Client: The target is the uncharacterized Escherichia coli protein YbcV: MAQVAIFKEIFDQVRKDLNCELFYSELKRHNVSHYIYYLATDNIHIVLENDNTVLIKGLKKVVNVKFSRNTHLIETSYDRLKSREITFQQYRENLAKAGVFRWITNIHEHKRYYYTFDNSLLFTESIQNTTQIFPR

The starting nanobody, numbered sequentially, is: EVQLVESGGGVVQPGGSLRLSCAASGFINTDYRMYWYRQAAGIERELIARIAMFGFARYVDSVKGRFTISRDNSENTMYLQMNSLRAEDTGLYYCAARVFDIFTGKESTYWGQGTLVTVSS

Computed backbone of the complex, before any changes:
């Protein structure tokens, strides 16, 4: 209960355009190993270093994830998000069209991995403090 | 439904090596973590190693430096490389997986049937 509230605040703060470096340092301070964002449900599943997990239930409407492997759309949408040509909502919609079911952010590596519904790796990005315009 | 099948157990002399495998089958589209447990006769099953999806591994002290856990996510298979084996490593070795269920928000634990490792001269 209290732990869920702590993590909700951390994710809410980064959504208010706080420093991405602070976001990752706060997750590290709370012993987060990685988290999984499930695009269809907007759920955030957090995995701690001690193997315990925390679920933050999403508030966004369910989106339809296509059965697709369009890595070009993922790459171009990521580039357009970084350049502020599209919003995060448009990015989310594009990833669903491209076949992304979930992404996993590895806190220690500062890398994000994008997976299909059938668990195939589609795209990997390196997250740096200046390359993530709309942290999640 | 996830199914786990262990293999690679056998008889080996002290100081020898074995490599165990655990193949996971079934539909898995969420994060899952995998574990090796062992059970000696008359003793409760004990966790000996665990590995996260990204290969982040943890070991109990009694096997550190001797055992190496790894996984191949393209084959949904986990391995345990056991070196410098000792008589006290004899036992039934189980793999386990904790798989997140997106609909219930809970994790389920699945177990293999075990593979026997005997270390004797």
């Amino acid at each position: 209960m209290a732990q869920v509230a702590i993590f909700k605040e951390i994710f809410d703060q980064v959504r208010k355009d706080l420093n991405c470096e602070l976001f990752y340092s706060e997750l590290k301070r709370h012993n987060v190993s990685h988290y999984i964002y499930y695009l269809a449900t907007d759920n955030i599943h957090i995995v701690l270093e001690n193997d315990n997990t925390v679920l933050i239930k999403g508030l966004k409407k369910v989106v339809n994830v296509k059965f697709s492997r369009n890595t070009h759309l993922i790459e171009t949408s990521y580039d357009r998000l970084k350049s502020r040509e599209i919003t995060f909502q448009q990015y989310r919609e594009n990833l669903a069209k491209a076949g992304v079911f979930r992404w996993i952010t590895n806190i220690h590596e500062h890398k994000r991995y994008y997976y299909t519904f059938d668990n195939s790796l589609l795209f990997t990005e390196s997250i740096q403090n200046t390359t993530q315009i709309f942290p999640r | 439904e996830v199914q786990l099948v262990e293999s690679g157990g056998g008889v080996v002399q002290p100081g020898g090596s074995l490599r165990l495998s655990c193949a996971a089958s079934g539909f898995i589209n969420t994060d899952y973590r995998m574990y090796w447990y062992r059970q000696a006769a008359g003793i409760e099953r004990e966790l000996i190693a665990r590995i996260a999806m990204f290969g982040f591994a943890r070991y109990v002290d009694s096997v550190k430096g001797r055992f190496t856990i790894s996984r191949d996510n393209s084959e949904n298979t986990m391995y345990l490389q056991m070196n410098s084996l000792r008589a006290e490593d004899t036992g039934l070795y189980y793999c386990a997986a904790r798989v997140f269920d997106i609909f219930t928000g809970k994790e389920s634990t699945y177990w293999g049937q075990g593979t026997l490792v005997t270390v004797s001269s």

Consultant: All structures and binding effects here are computed predictions, not measurements.

Client: What does D31Y do?

Consultant: The binder's Asp31, in CDR1, rests against target Ile36. The substitution is predicted to improve binding greatly and gives us the current lead. Tyr31 keeps that contact, hydrogen-bonds to target His34 and reaches His45 and Ile104. Its ring probably suits this partly hydrophobic patch better than a short, charged side chain.

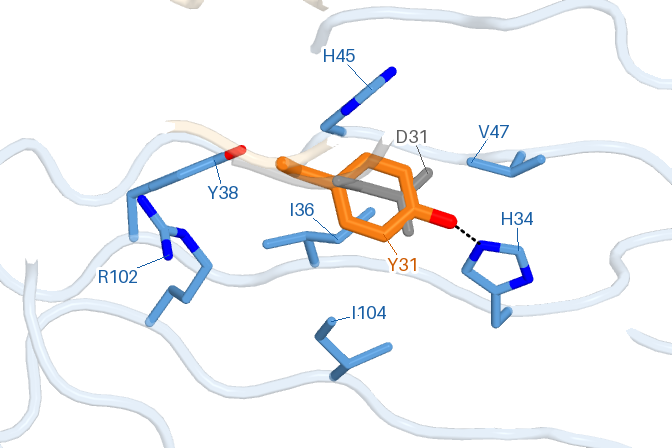
D31Y near target His34, Ile36 and Ile104, with the old side chain gray, the new one orange and target residues blue. In every panel, a dashed line is a polar contact in that particular model; a bond that most other predictions lack is treated as absent in the text.

Client: What about F54S, A57T and I102P together?

Consultant: In CDR2, Phe54 lies against target His34, Ile104, Asn106 and Tyr113, while Ala57 has no stable contact. CDR3's Ile102 meets target Tyr38. The predicted effect is strongly negative, so the lead stays. Ser54 only grazes the target, Thr57 remains uninvolved, and Pro102 adds target Phe101 and backbone hydrogen bonds to Thr41 and Asn43. Lost aromatic packing or an altered loop could be responsible, but this round cannot separate them.

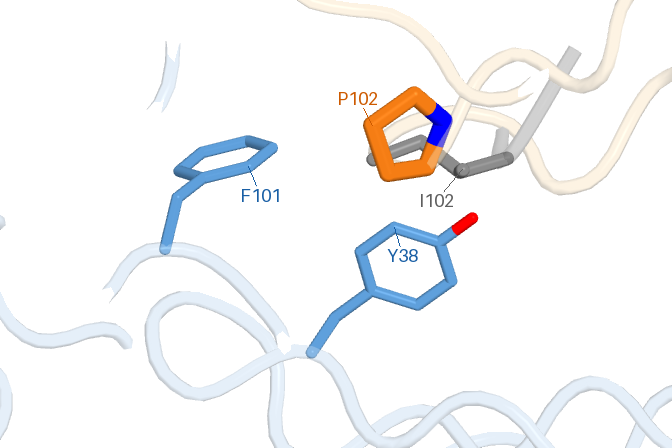
I102P beside target Tyr38 and Phe101.

Client: And Y35M?

Consultant: CDR1's Tyr35 touches and hydrogen-bonds to target Asp51. By the model, the variant is much less likely to bind, and it is dropped. No reliable bound arrangement emerges, so I can only infer that the hydroxyl, the ring or both matter.

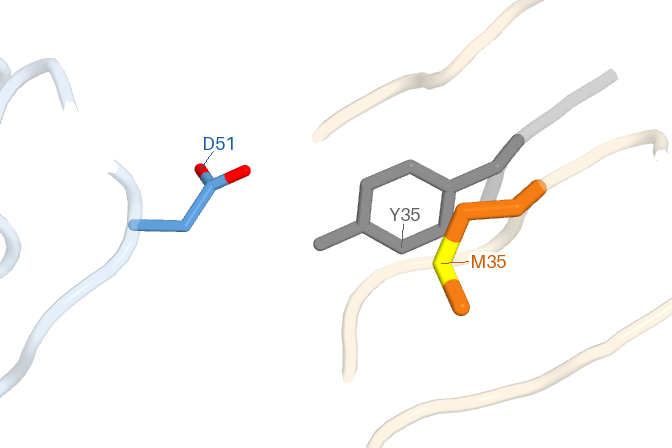
Y35M beside target Asp51.

Client: How does F54E fare?

Consultant: It removes the ring lying against target His34, Ile104, Asn106 and Tyr113. Predicted binding is essentially unchanged, and the lead keeps Phe54. Glu54 still touches target Ile104 and Tyr113 and hydrogen-bonds to Asn106, which may offset having a negative charge near target Glu109.

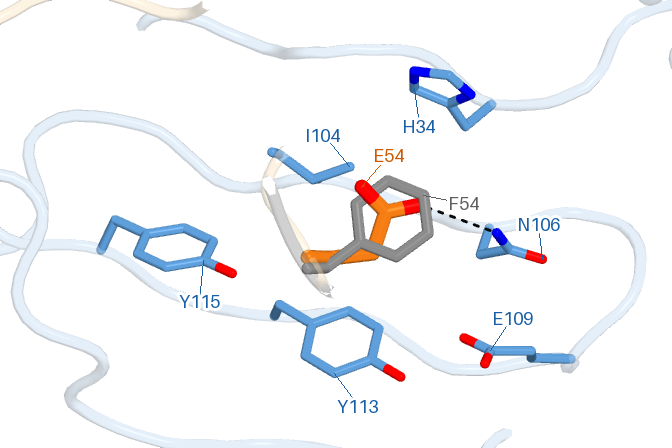
F54E among target Ile104, Asn106, Glu109 and Tyr113.

Client: And the shorter acid, F54D?

Consultant: The same ring contacts are at stake, and the predicted effect is about neutral, so the lead stands. Asp54 hydrogen-bonds to target Asn106, touches Tyr113 and sits near Glu109, suggesting a similar trade.

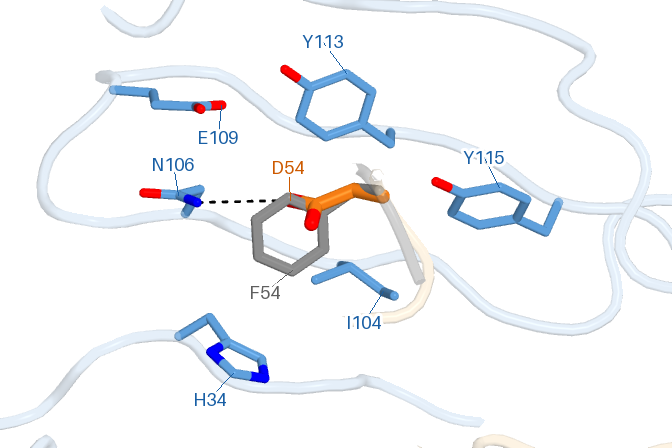
F54D among target Asn106, Glu109 and Tyr113.

Client: What happens with T30S, A52Y and K106E?

Consultant: The binder's Thr30 makes a backbone hydrogen bond to target Asn119; its Ala52 and Lys106 have no lasting contacts. Predicted binding is greatly improved, and all three enter the current lead. Ser30 keeps the bond, Tyr52 settles against target His34, and Glu106 stays unengaged. The added aromatic contact is a plausible reason, though no substitution is tested alone.

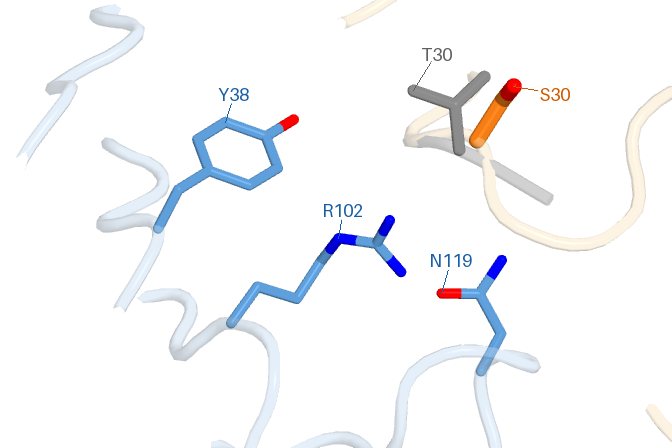
T30S near target Tyr38, Arg102 and Asn119.

Client: What about Y31T, M53Y and F56N?

Consultant: Tyr31 now hydrogen-bonds to target His34 and nestles among Ile36, His45, Val47 and Ile104. In CDR2, Met53 touches target Tyr115 and Asn119, and Phe56 meets target Glu109. This round is predicted to impair binding severely and is discarded. There is no dependable complex to inspect. Losing the Tyr31 ring is one suspect, but either other substitution could contribute.

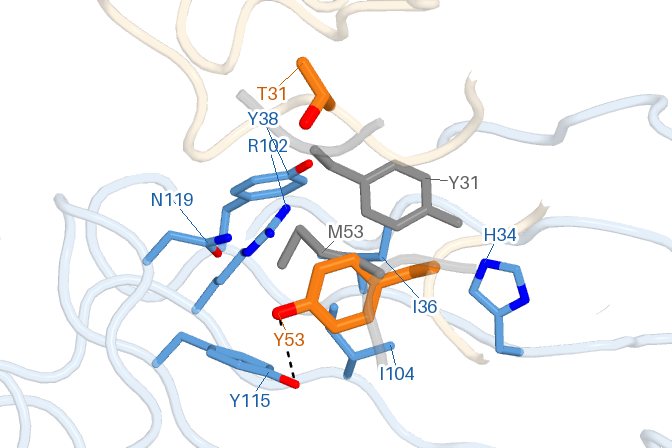
Y31T and M53Y near target His34, Ile36, Tyr115 and Asn119.

Client: What does F54D do in the current lead?

Consultant: Phe54 still covers target His34, Ile104, Asn106 and Tyr113. This time predicted binding is reduced, so Phe54 stays. Asp54 makes the same contacts as before, but the binder's Arg50 loses a salt bridge to target Asp51, and its Arg98 loses a hydrogen bond to that residue's backbone. Tolerance for an acid here apparently depends on the rest of the binder.

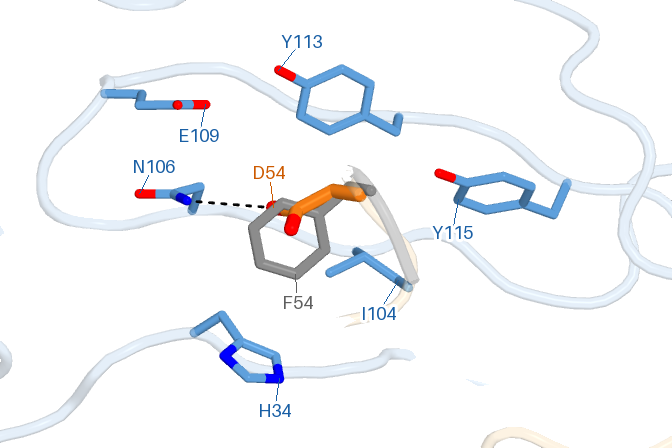
F54D with target His34, Asn106, Glu109 and Tyr113.

Client: And Y31H?

Consultant: Tyr31 bonds to target His34 and contacts Ile36, His45, Val47 and Ile104. The predicted effect is strongly negative, and tyrosine is retained. His31 preserves the hydrogen bond but no longer reaches target His45 or Val47, and the binder's Asn29 and Ser30 lose their backbone bonds. Filling this patch seems to matter beyond the hydrogen bond alone.

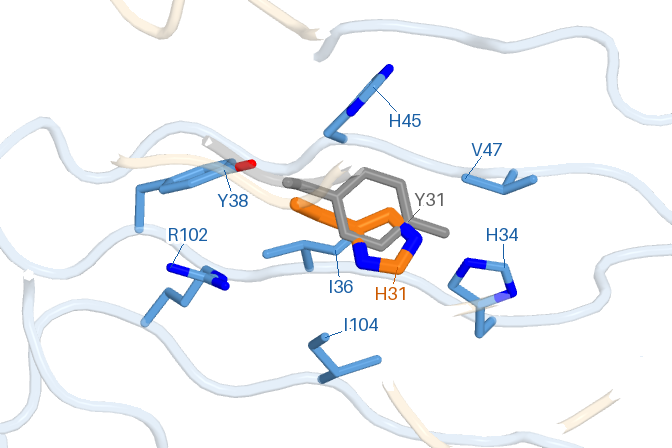
Y31H among target His34, Ile36, His45 and Val47.

Client: How about G105L?

Consultant: Gly105, in CDR3, only brushes target Leu55. The predicted effect is slightly positive, and the substitution joins the current lead. Leu105 rests against target Leu55 and Lys57, probably adding a little nonpolar contact where glycine has no side chain to offer.

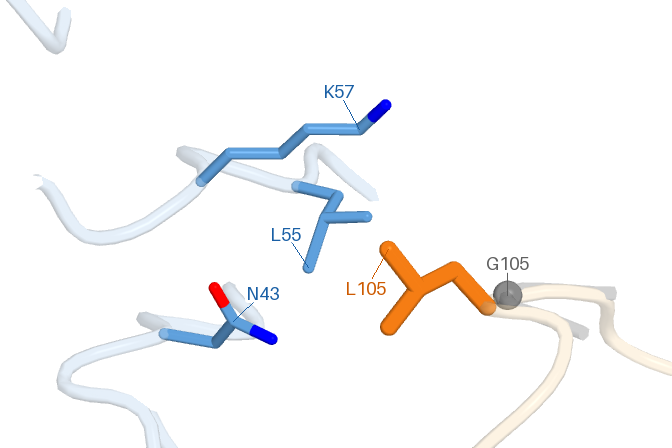
G105L beside target Leu55 and Lys57.

Client: What does M53I change?

Consultant: Met53 lies against target Tyr115 and Asn119. Predicted binding is about the same, so the lead keeps methionine. Ile53 retains only the Asn119 contact, suggesting that reaching target Tyr115 is dispensable or compensated elsewhere.

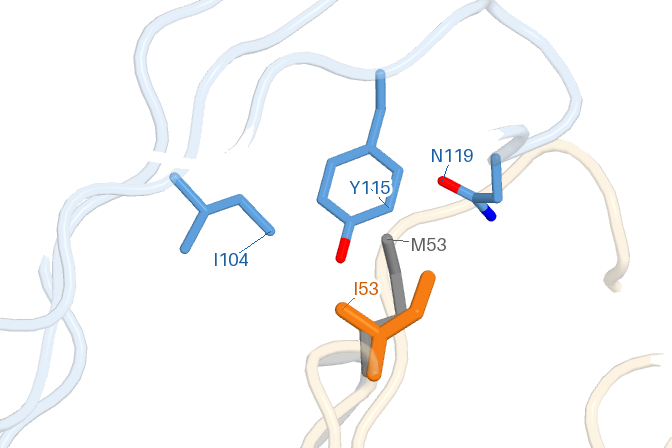
M53I near target Tyr115 and Asn119.

Client: And Y31D, Y52L and F54D together?

Consultant: All three binder rings meet target His34, with Tyr31 also covering the patch around target Ile36 and Phe54 the one around Tyr113. By the model, this variant is far less likely to bind, and it is set aside. Asp31 shifts to target Tyr38 and Arg102, Leu52 still touches target His34, and Asp54 is left near the like charge of target Glu109. The result fits the earlier single substitutions at 31 and 54, though each one's share is unknown.

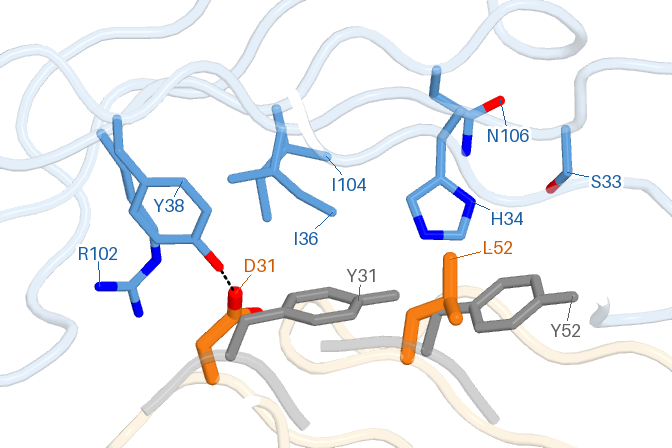
Y31D and Y52L near target His34, Ile36, Tyr38 and Arg102.

Client: What about N29Y, Y52N and M53W?

Consultant: Asn29 touches target Phe117 and makes a backbone hydrogen bond to Arg102. Tyr52 meets target His34, and Met53 meets target Tyr115 and Asn119. Predicted binding is roughly unchanged, so none is adopted. Tyr29 keeps its contacts and adds target Asp118, Asn52 hardly reaches the surface, and Trp53 adds target Ile104 and a hydrogen bond to Tyr115. Gains and losses may cancel.

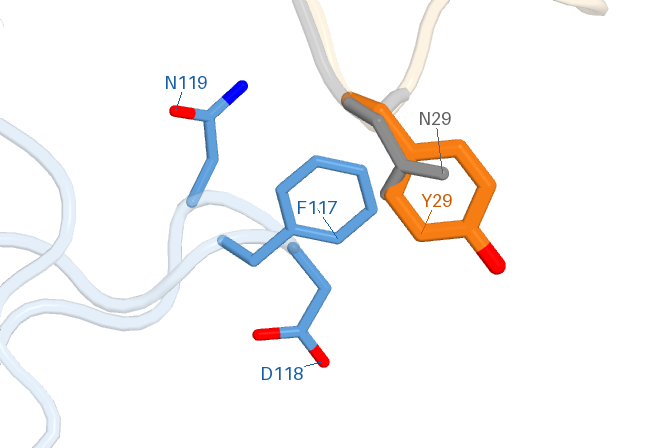
N29Y beside target Phe117, Asp118 and Asn119.

Client: How does F56R fare?

Consultant: Phe56 leans on target Glu109. The predicted effect is about neutral, leaving the lead as it is. Arg56 forms a salt bridge with target Glu49, hydrogen-bonds to Ser33 and touches His108. Meanwhile the binder's Tyr31 loses some packing and its Arg50 loses the salt bridge to target Asp51, perhaps offsetting those gains.

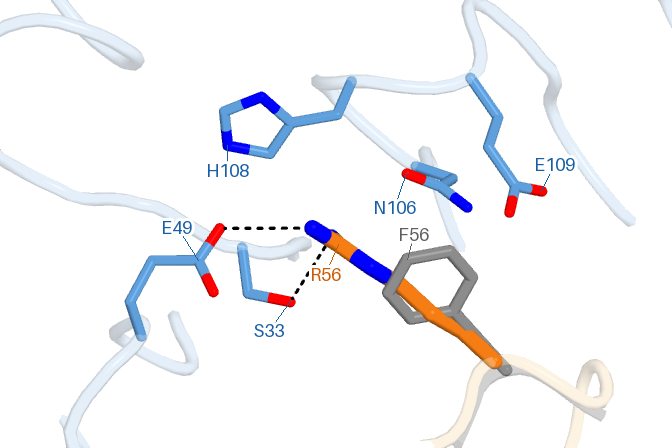
F56R among target Ser33, Glu49, His108 and Glu109.

Client: Which design comes out best?

Consultant: The one carrying T30S, D31Y, A52Y, G105L and K106E, with predicted binding greatly improved over the start: EVQLVESGGGVVQPGGSLRLSCAASGFINSYYRMYWYRQAAGIERELIARIYMFGFARYVDSVKGRFTISRDNSENTMYLQMNSLRAEDTGLYYCAARVFDIFTLEESTYWGQGTLVTVSS

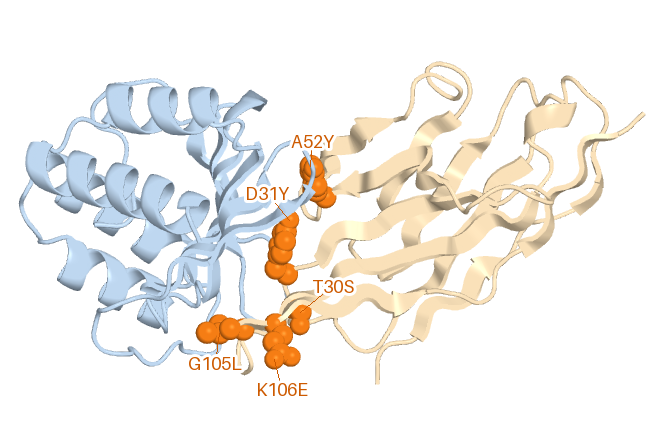
The whole final complex, with the target pale blue, the binder pale orange and side chains that differ from the start as orange spheres.

Client: So what does this target want from a binder?

Consultant: Most clearly, the predictions favor tyrosine at binder position 31, bonding to target His34 while covering Ile36, His45, Val47 and Ile104. They also favor Tyr35 against target Asp51, which forms salt bridges with the binder's Arg33, Arg50 and Arg98, although those arginines are never varied.

In CDR2, Phe54 is the safest choice. Tyr52 adds packing, but its benefit is seen only alongside Ser30 and Glu106. Position 53 tolerates isoleucine, and 56 tolerates arginine. In CDR3, Phe100 and Ile102 provide nonpolar contact around target Tyr38, and leucine at 105 helps slightly.

The predictions argue against aspartate or histidine at 31, methionine at 35 and, in the improved binder, aspartate at 54. A new hydrogen bond or salt bridge need not improve predicted binding when existing contacts are lost along with it.